# Flavodoxin nanobody: mutation notes

Target, bacterial flavodoxin (the sequence may be one domain of it): MSNGKIGIFFGTETGTTRLIAKKIHKLLGADLADKPVNVNRIQAADLLQYDALILGTPSYGVGDIPGLSAGCLERNWEEFLAQFGQPDLTGKRIAFFGLGAQERYADRFASSLMALYTLFKNLGADMVGDWSTDGYTFEHSASVVEGRFVGLVIDQRTQGMHTEERLRTWVEQVKPLLLETLTSSQAADNLQGATA

Starting nanobody, the first baseline: QVQLQESGGGLVQAGGSLRLSCAASGYTISIGIMGWYRQAPGKEREFVAAIKDPRRIRYADSVKGRFTISRDNAKNTVYLQMNSLKPEDTAVYYCAAHDVDVEMSGYWGQGTQVTVSS

This is the structural model for those sequences.
């Protein structure tokens, strides 16, 4: 069972990740993507119904997954993942975005992104939406693989003037990749429905 | 520049009470999440309490029913009322403020010592 739209899910504490998720949804449009949903309001099946996903996370600690044990006020990715199990994500395409503040957290810039990225990749998902480190300054990030971030990194504090352009550019890059999976499913559905 | 200054620590007998204060400057507490953490000698820093607004408060299980977090937005100050204190509450208590740009506890005070004697 698959949803014919892009699913958008996020963890948040003060709403910054939600705000970014809403901007991504606006750039994609309601015809292509469902409204973003906080992971603390869903079960695994709610996320697993999608073949194309955009997932977002705040930055936390030294790469910790956000959650109650890490000191969050509300449930977050940790609590969602506790019920997630080990589903086979083969055939799903997933793009990640995360937050960072490159000057203040230079030695662990956007590092929570890697923990979530690795979990979904190891379950078989096709990970897309890697992002250039050009224009960022930081000392270390666990989220860099072969010179690129594993997903989009938004830095409101240090580089807030770049956020809208980075979102538009990244969405333009990932949209065709995410739609590729949905177009195949849509074509199959249309062929089966044509005799009605 | 964000600065958090704790006060109100001290030596107290078991069963007693203390009220900690944390005055913030360069940070508007009403739009963020404020919290208290503590660190006993030889242990990792641990969560005590956090407040976003009066309806959104969380306590560690070890302090529920004994500690109350509150805030005064006009004074830009957060409080921790600690009642029925036990020797195991002995620690340095840190005020923390959520860094909204990354959504984690990113600003810390210097801490205030609380010592509970039996």

Everything below rests on computed structures, and the outcomes are computed from the modelled interfaces too; nothing was measured. Residues are numbered sequentially along each chain shown.

1. The first candidate carried one mutation in CDR3, V102R. Its predicted affinity fell sharply, so the baseline was kept. In the baseline, V102 packed on the target's G100, A101 and Y105, and its backbone hydrogen-bonded with the backbone of the target's S59. With R102 the model settled on no reliable bound arrangement, so no new contacts can be read. A likely reason is that a long, charged side chain did not suit a spot where a mid-sized, nonpolar one had been packed.

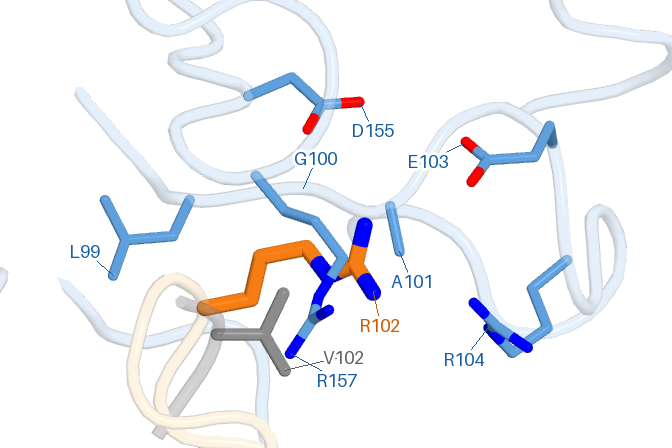
V102R, with the old side chain in gray, the new one in orange and target residues including G100, A101 and R157 in blue. Only one of the repeated predictions is pictured each time, with dashes for its possible hydrogen bonds; the text goes by what most predictions agree on, which may be fewer bonds.

2. This candidate combined I33N in CDR1 with V100S in CDR3. It was expected to be a much weaker binder, and the baseline stayed in place. I33 had packed on the target's E13, T14 and L73, while V100 had packed on T14 and hydrogen-bonded to T16 through its own backbone. No dependable pose came back. Both mutations replaced a greasy side chain with a smaller polar one, which probably weakened nonpolar packing, but the pair does not show which change mattered more.

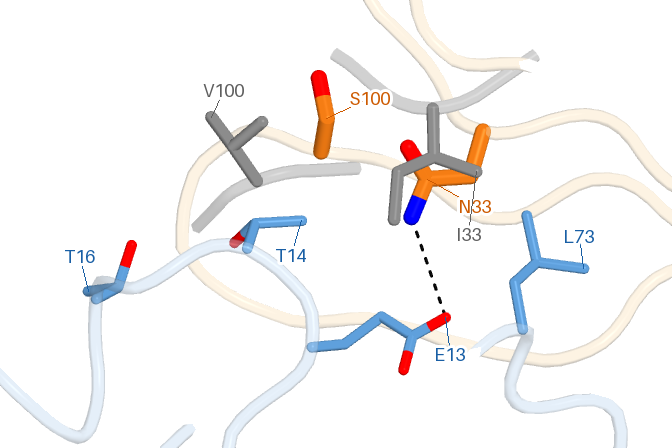
I33N and V100S, shown with target residues E13, T14, T16 and L73.

3. Here T28I in CDR1 was paired with D101I in CDR3. Predicted affinity dropped by a large margin, leaving the baseline unchanged. T28 had no steady contact with the target, whereas D101 packed on the target's R157 and formed a salt bridge with it. Isoleucine has no charge, so that salt bridge could not survive the mutation. Its loss may have contributed, but the model gave no trustworthy pose, and the two mutations were not separated.

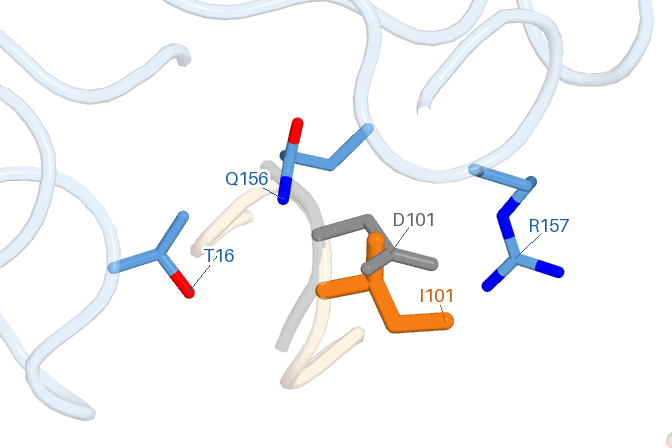
D101I, shown with target residues T16, Q156 and R157.

4. Next came R58S in CDR2 together with E103G in CDR3. The result was a far weaker predicted binder, and the baseline was retained. The R58 side chain had hydrogen-bonded to the backbone of the target's L68 and C72 and packed on L68 and L73. E103 had hydrogen-bonded to the side chains of T12, T14 and T17 and to the backbone of several residues between E13 and T17. Glycine has no side chain to do any of this, and serine is shorter than arginine and uncharged. Losing either set of contacts could plausibly explain the fall. The model offered no convincing complex to settle the matter.

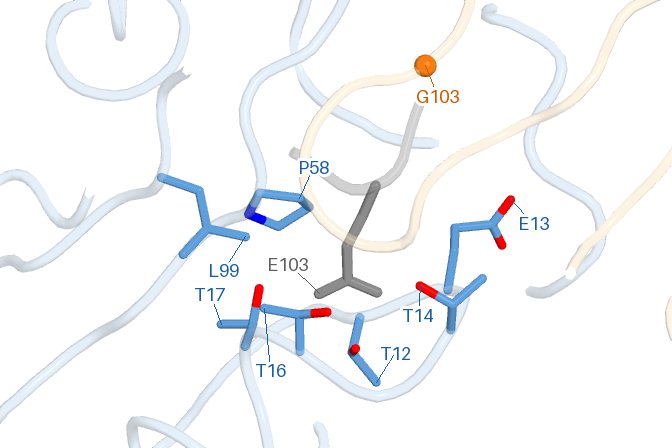
E103G, laid onto the earlier design's pose, with target residues including T12, E13, T14 and T17.

5. I57F, in CDR2, was tested alone. Predicted affinity was essentially unchanged, and the baseline was not replaced. I57 had only glancing contact with the target's L73, and F57 touched the same residue just as lightly. The extra aromatic bulk seems to have found nothing more to pack against, in keeping with a position at the edge of the interface.

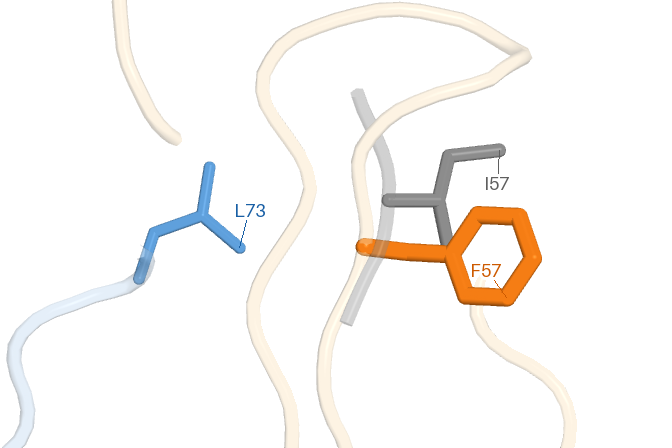
I57F, shown with target residue L73.

6. V102Q returned to CDR3 position 102, this time with an uncharged polar side chain. The candidate was again expected to be a much weaker binder, so V102 remained in the baseline. No reliable pose emerged to show what became of the packing on the target's G100, A101 and Y105. Since glutamine carries no charge, the charge of arginine cannot be the whole explanation for the earlier failure here. Length and polarity, which the two side chains share, are the likelier problem.

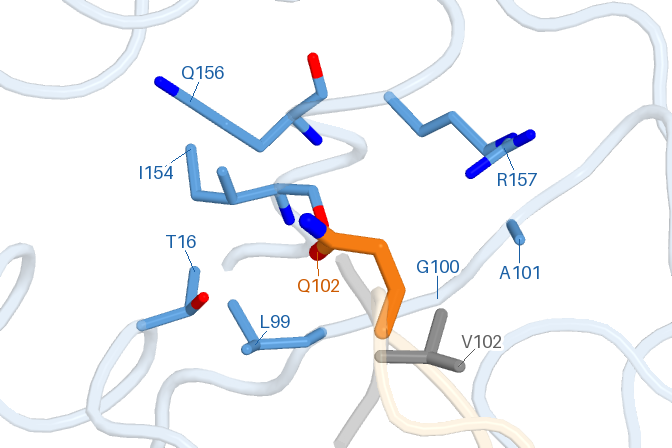
V102Q, shown with target residues including L99, A101, Q156 and R157.

7. The single mutation G106N, late in CDR3, gave a large fall in predicted affinity. The baseline therefore kept its glycine. G106 had used its backbone to hydrogen-bond to the target's R104. Asparagine also has a backbone, so the mutation did not remove that ability outright, but it added a polar side chain where there had been none. The added bulk may have been poorly tolerated, although without a confident pose this is only an inference.

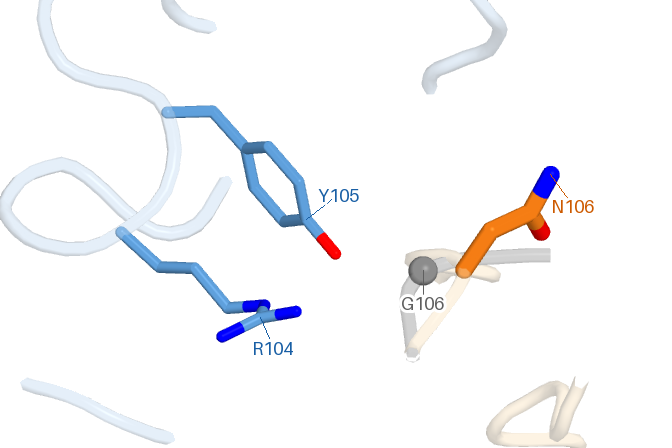
G106N, laid onto the earlier design's pose, with target residues R104 and Y105.

8. This candidate joined D101I with S105I, both in CDR3. Predicted affinity rose, and the pair became the new baseline. I101 gave up the salt bridge with the target's R157 but packed on both Q156 and R157. I105, like S105 before it, made only light contact, now with G71 as well as Y60. Elsewhere, the backbone of V100 gained a hydrogen bond to T14, while H98 stopped packing on T14. Broader nonpolar packing may have made up for the lost charge pair, but the gain belongs to the two mutations together. D101I had failed alongside T28I, so its effect appears to depend on its company.

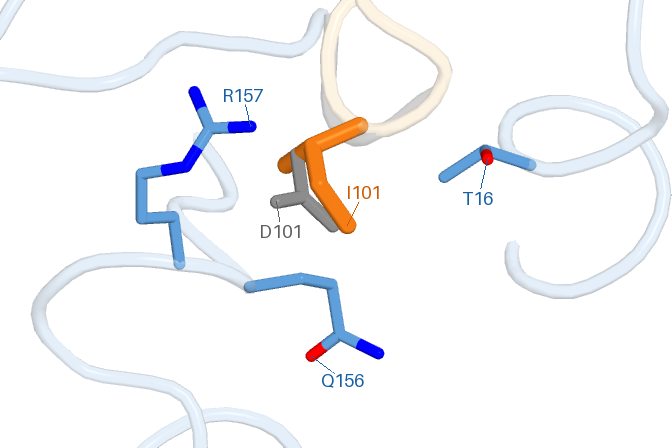
D101I, shown with target residues T16, Q156 and R157.

9. V102A shortened the side chain at position 102. Predicted affinity rose by a large margin, and A102 entered the baseline. V102's packing and its backbone hydrogen bond with the target's S59 gave way to slight contact with L99, A101 and R157. Meanwhile, F47 began packing on G71 and A50 on L73. R58's side chain gained a hydrogen bond to the backbone of L68 and lost one to that of L73, and K52 lost its hydrogen bond to the backbone of E13. The smaller side chain may have let the rest of the nanobody settle more favorably, since its own contacts do not explain the gain.

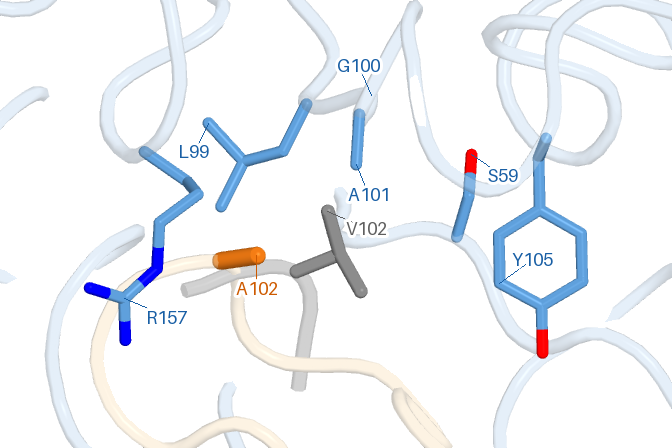
V102A, shown with target residues including S59, A101, Y105 and R157.

10. A102T then tried a slightly larger, polar side chain at the same position. The candidate was expected to be a far weaker binder, and A102 was kept. T102 packed on the target's R157, K52 gained a salt bridge with E74, and I33 regained packing on T14. Against that, F47 lost its packing on G71 and A50 lost its packing on L73. Local gains evidently did not compensate. The added size or polarity may have disturbed the arrangement seen with alanine.

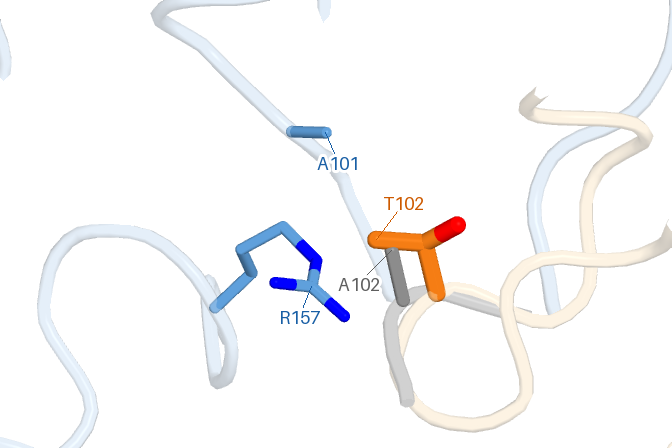
A102T, shown with target residues A101 and R157.

11. R58V tested CDR2 position 58 by itself. Predicted affinity fell, though less drastically than in many earlier candidates, and R58 stayed. The arginine had hydrogen-bonded to the backbone of the target's L68 and C72 and packed on L68 and L73; V58 kept only the packing on L73. Valine's side chain cannot form hydrogen bonds, which offers a direct explanation for the loss.

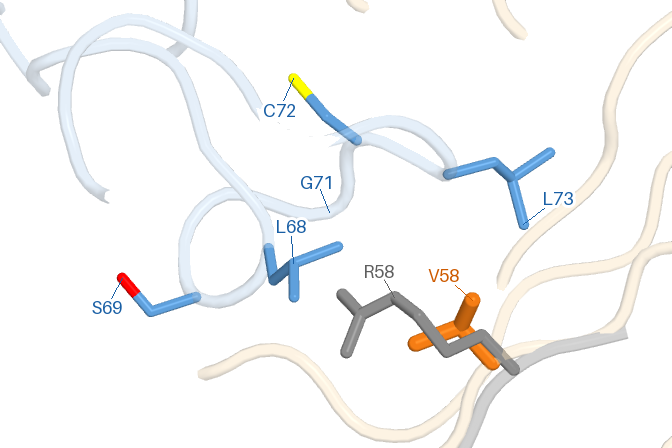
R58V, shown with target residues including L68, C72 and L73.

12. I105V made a small trim within CDR3. The prediction was about level with the baseline, which kept I105. Both side chains packed on the target's Y60, and both residues hydrogen-bonded to Y105 through their backbones. E103 also gained a hydrogen bond to the backbone of G15, without a visible benefit overall. Valine and isoleucine are both nonpolar and branched, so their similar performance is unsurprising.

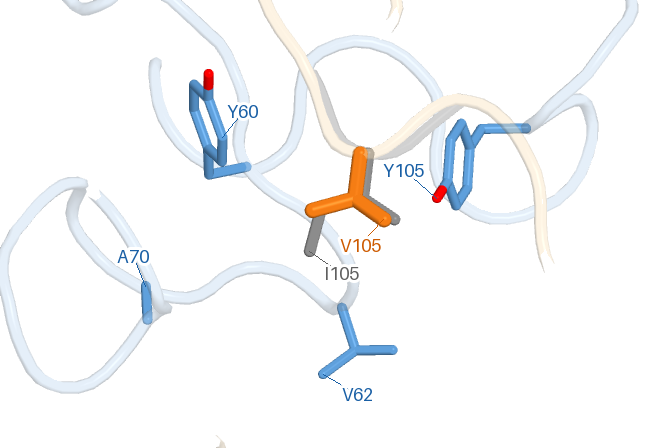
I105V, shown with target residues including Y60, V62 and Y105.

13. H98A and M104A cut back two CDR3 side chains at once. This was expected to be a stronger binder, and both alanines joined the baseline. H98 had made only light contact with the target's E13, Y60 and G71, whereas A98 packed on Y60. M104 had packed on G100, A101 and Y105, but A104 merely grazed S59, Y60 and Y105. Less bulk may have allowed a better fit, yet the contacts do not clearly account for the gain, and the two mutations were never tested apart.

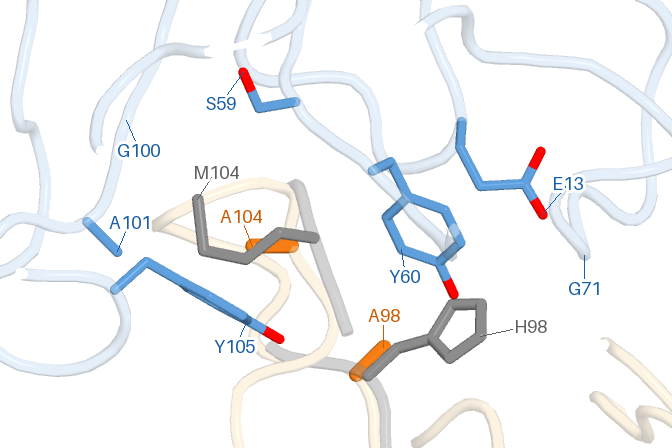
H98A and M104A, shown with target residues including Y60, G100, A101 and Y105.

14. I33K in CDR1 was combined with V100N in CDR3. Predicted affinity fell steeply, and the baseline was unchanged. K33 looked well placed on paper: it formed a salt bridge with the target's E13, hydrogen-bonded to the backbone of G71 and still packed on L73. N100 kept V100's packing on T14 and its backbone hydrogen bonds to T14 and T16. However, R58 lost its hydrogen bonds to the backbone of L68 and C72, along with its packing on L73. Those losses may outweigh the new charge pair, but the pair cannot be blamed on one mutation.

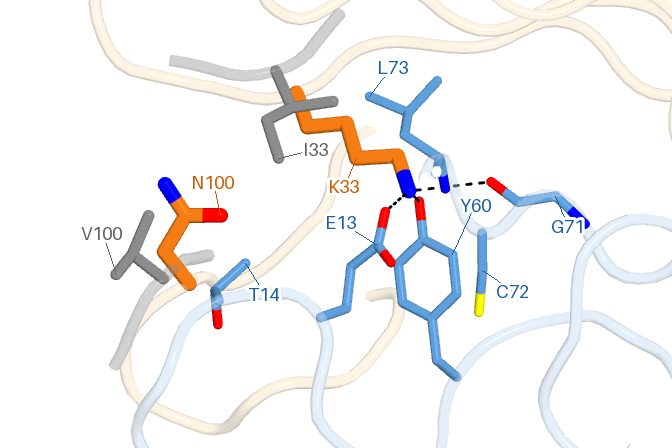
I33K and V100N, shown with target residues including E13, T14, G71 and L73.

15. R58M in CDR2 was joined by I105W in CDR3. The candidate was expected to bind much more weakly, so neither mutation was adopted. W105 preserved the packing on the target's Y60 and G61 and the backbone hydrogen bond to Y105. M58 packed on L68 but lost the hydrogen bonds to the backbone of L68 and C72 and the packing on L73. Y37 and R45 also came away from V62, and A98 from Y60. Methionine's inability to replace arginine's hydrogen bonds probably contributed, though the tryptophan's share is unknown.

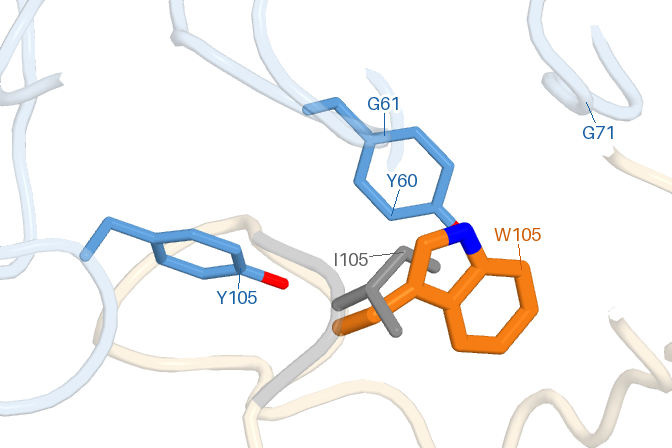
I105W, shown with target residues Y60, G61, G71 and Y105.

16. V100I added a little nonpolar bulk in CDR3. Predicted affinity was about the same, and V100 remained in the baseline. I100 retained the packing on the target's T14 and the backbone hydrogen bonds to T14 and T16. The two side chains are chemically close, which fits the flat result.

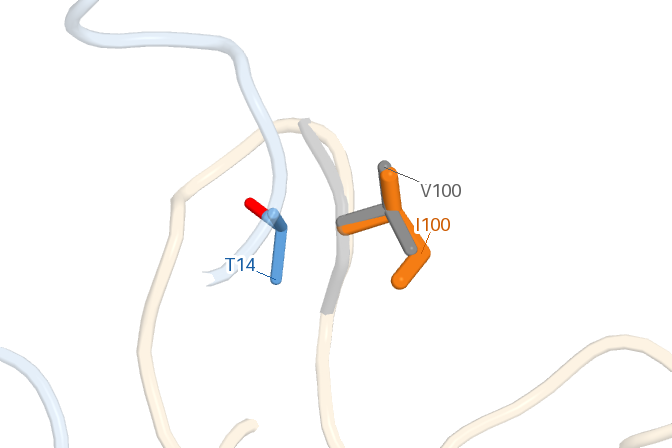
V100I, shown with target residue T14.

17. A98I and E103V, both in CDR3, were tried together. Predicted affinity fell heavily, and the baseline was retained. A98 had packed on the target's Y60. E103 had hydrogen-bonded to the side chains of T12 and T17 and to the backbone of E13, T14, T16 and T17. Valine cannot supply those side-chain hydrogen bonds, a plausible cause of the fall. Still, A98I may have contributed, and no firm pose was available to judge it.

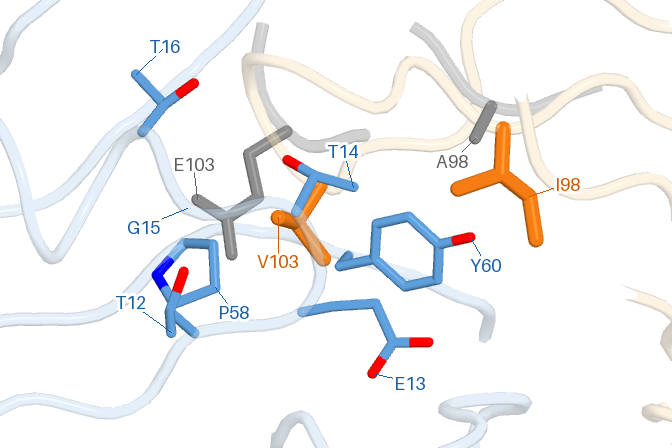
A98I and E103V, laid onto the earlier design's pose, with target residues including T12, T14, T16 and Y60.

The best design overall was the baseline left by candidate 13. It carried H98A, D101I, V102A, M104A and S105I, and was predicted to bind far more strongly than the starting nanobody.

Final nanobody: QVQLQESGGGLVQAGGSLRLSCAASGYTISIGIMGWYRQAPGKEREFVAAIKDPRRIRYADSVKGRFTISRDNAKNTVYLQMNSLKPEDTAVYYCAAADVIAEAIGYWGQGTQVTVSS

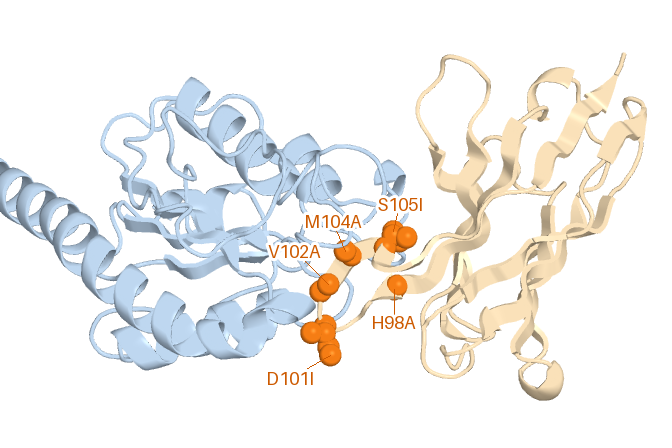
The whole final complex, with the target in pale blue, the binder in pale orange and the side chains that differ from the start as orange spheres.

**What this target wants from a binder**

The predictions favor a CDR3 that meets the target's T12–T17 loop and helix start with an acidic, hydrogen-bonding side chain at 103. Both replacements there, glycine and valine, accompanied large falls, though always with a second mutation. Next to it, position 100 accepted valine or isoleucine equally; polar residues appeared only in failed pairs with changes at 33, so a nonpolar choice at both positions is the safer reading.

Position 102 gave the clearest lesson: alanine was favored over valine, while arginine, glutamine and threonine all did badly. It seems to want a small, nonpolar side chain. Glycine at 106 is also best kept, on the evidence of one mutation. Position 105 suited isoleucine or valine near the target's Y60, with tryptophan unresolved. Isoleucine at 101 and alanines at 98 and 104 came with gains, but only in combinations.

In CDR2, arginine at 58 should stay, because its side chain reaches the backbone of the target's L68 and C72; valine alone weakened the prediction. Position 57 offered little leverage. Above all, the predictions caution against trading established contacts for a new one: an added salt bridge or extra packing did not rescue a candidate that lost its support elsewhere.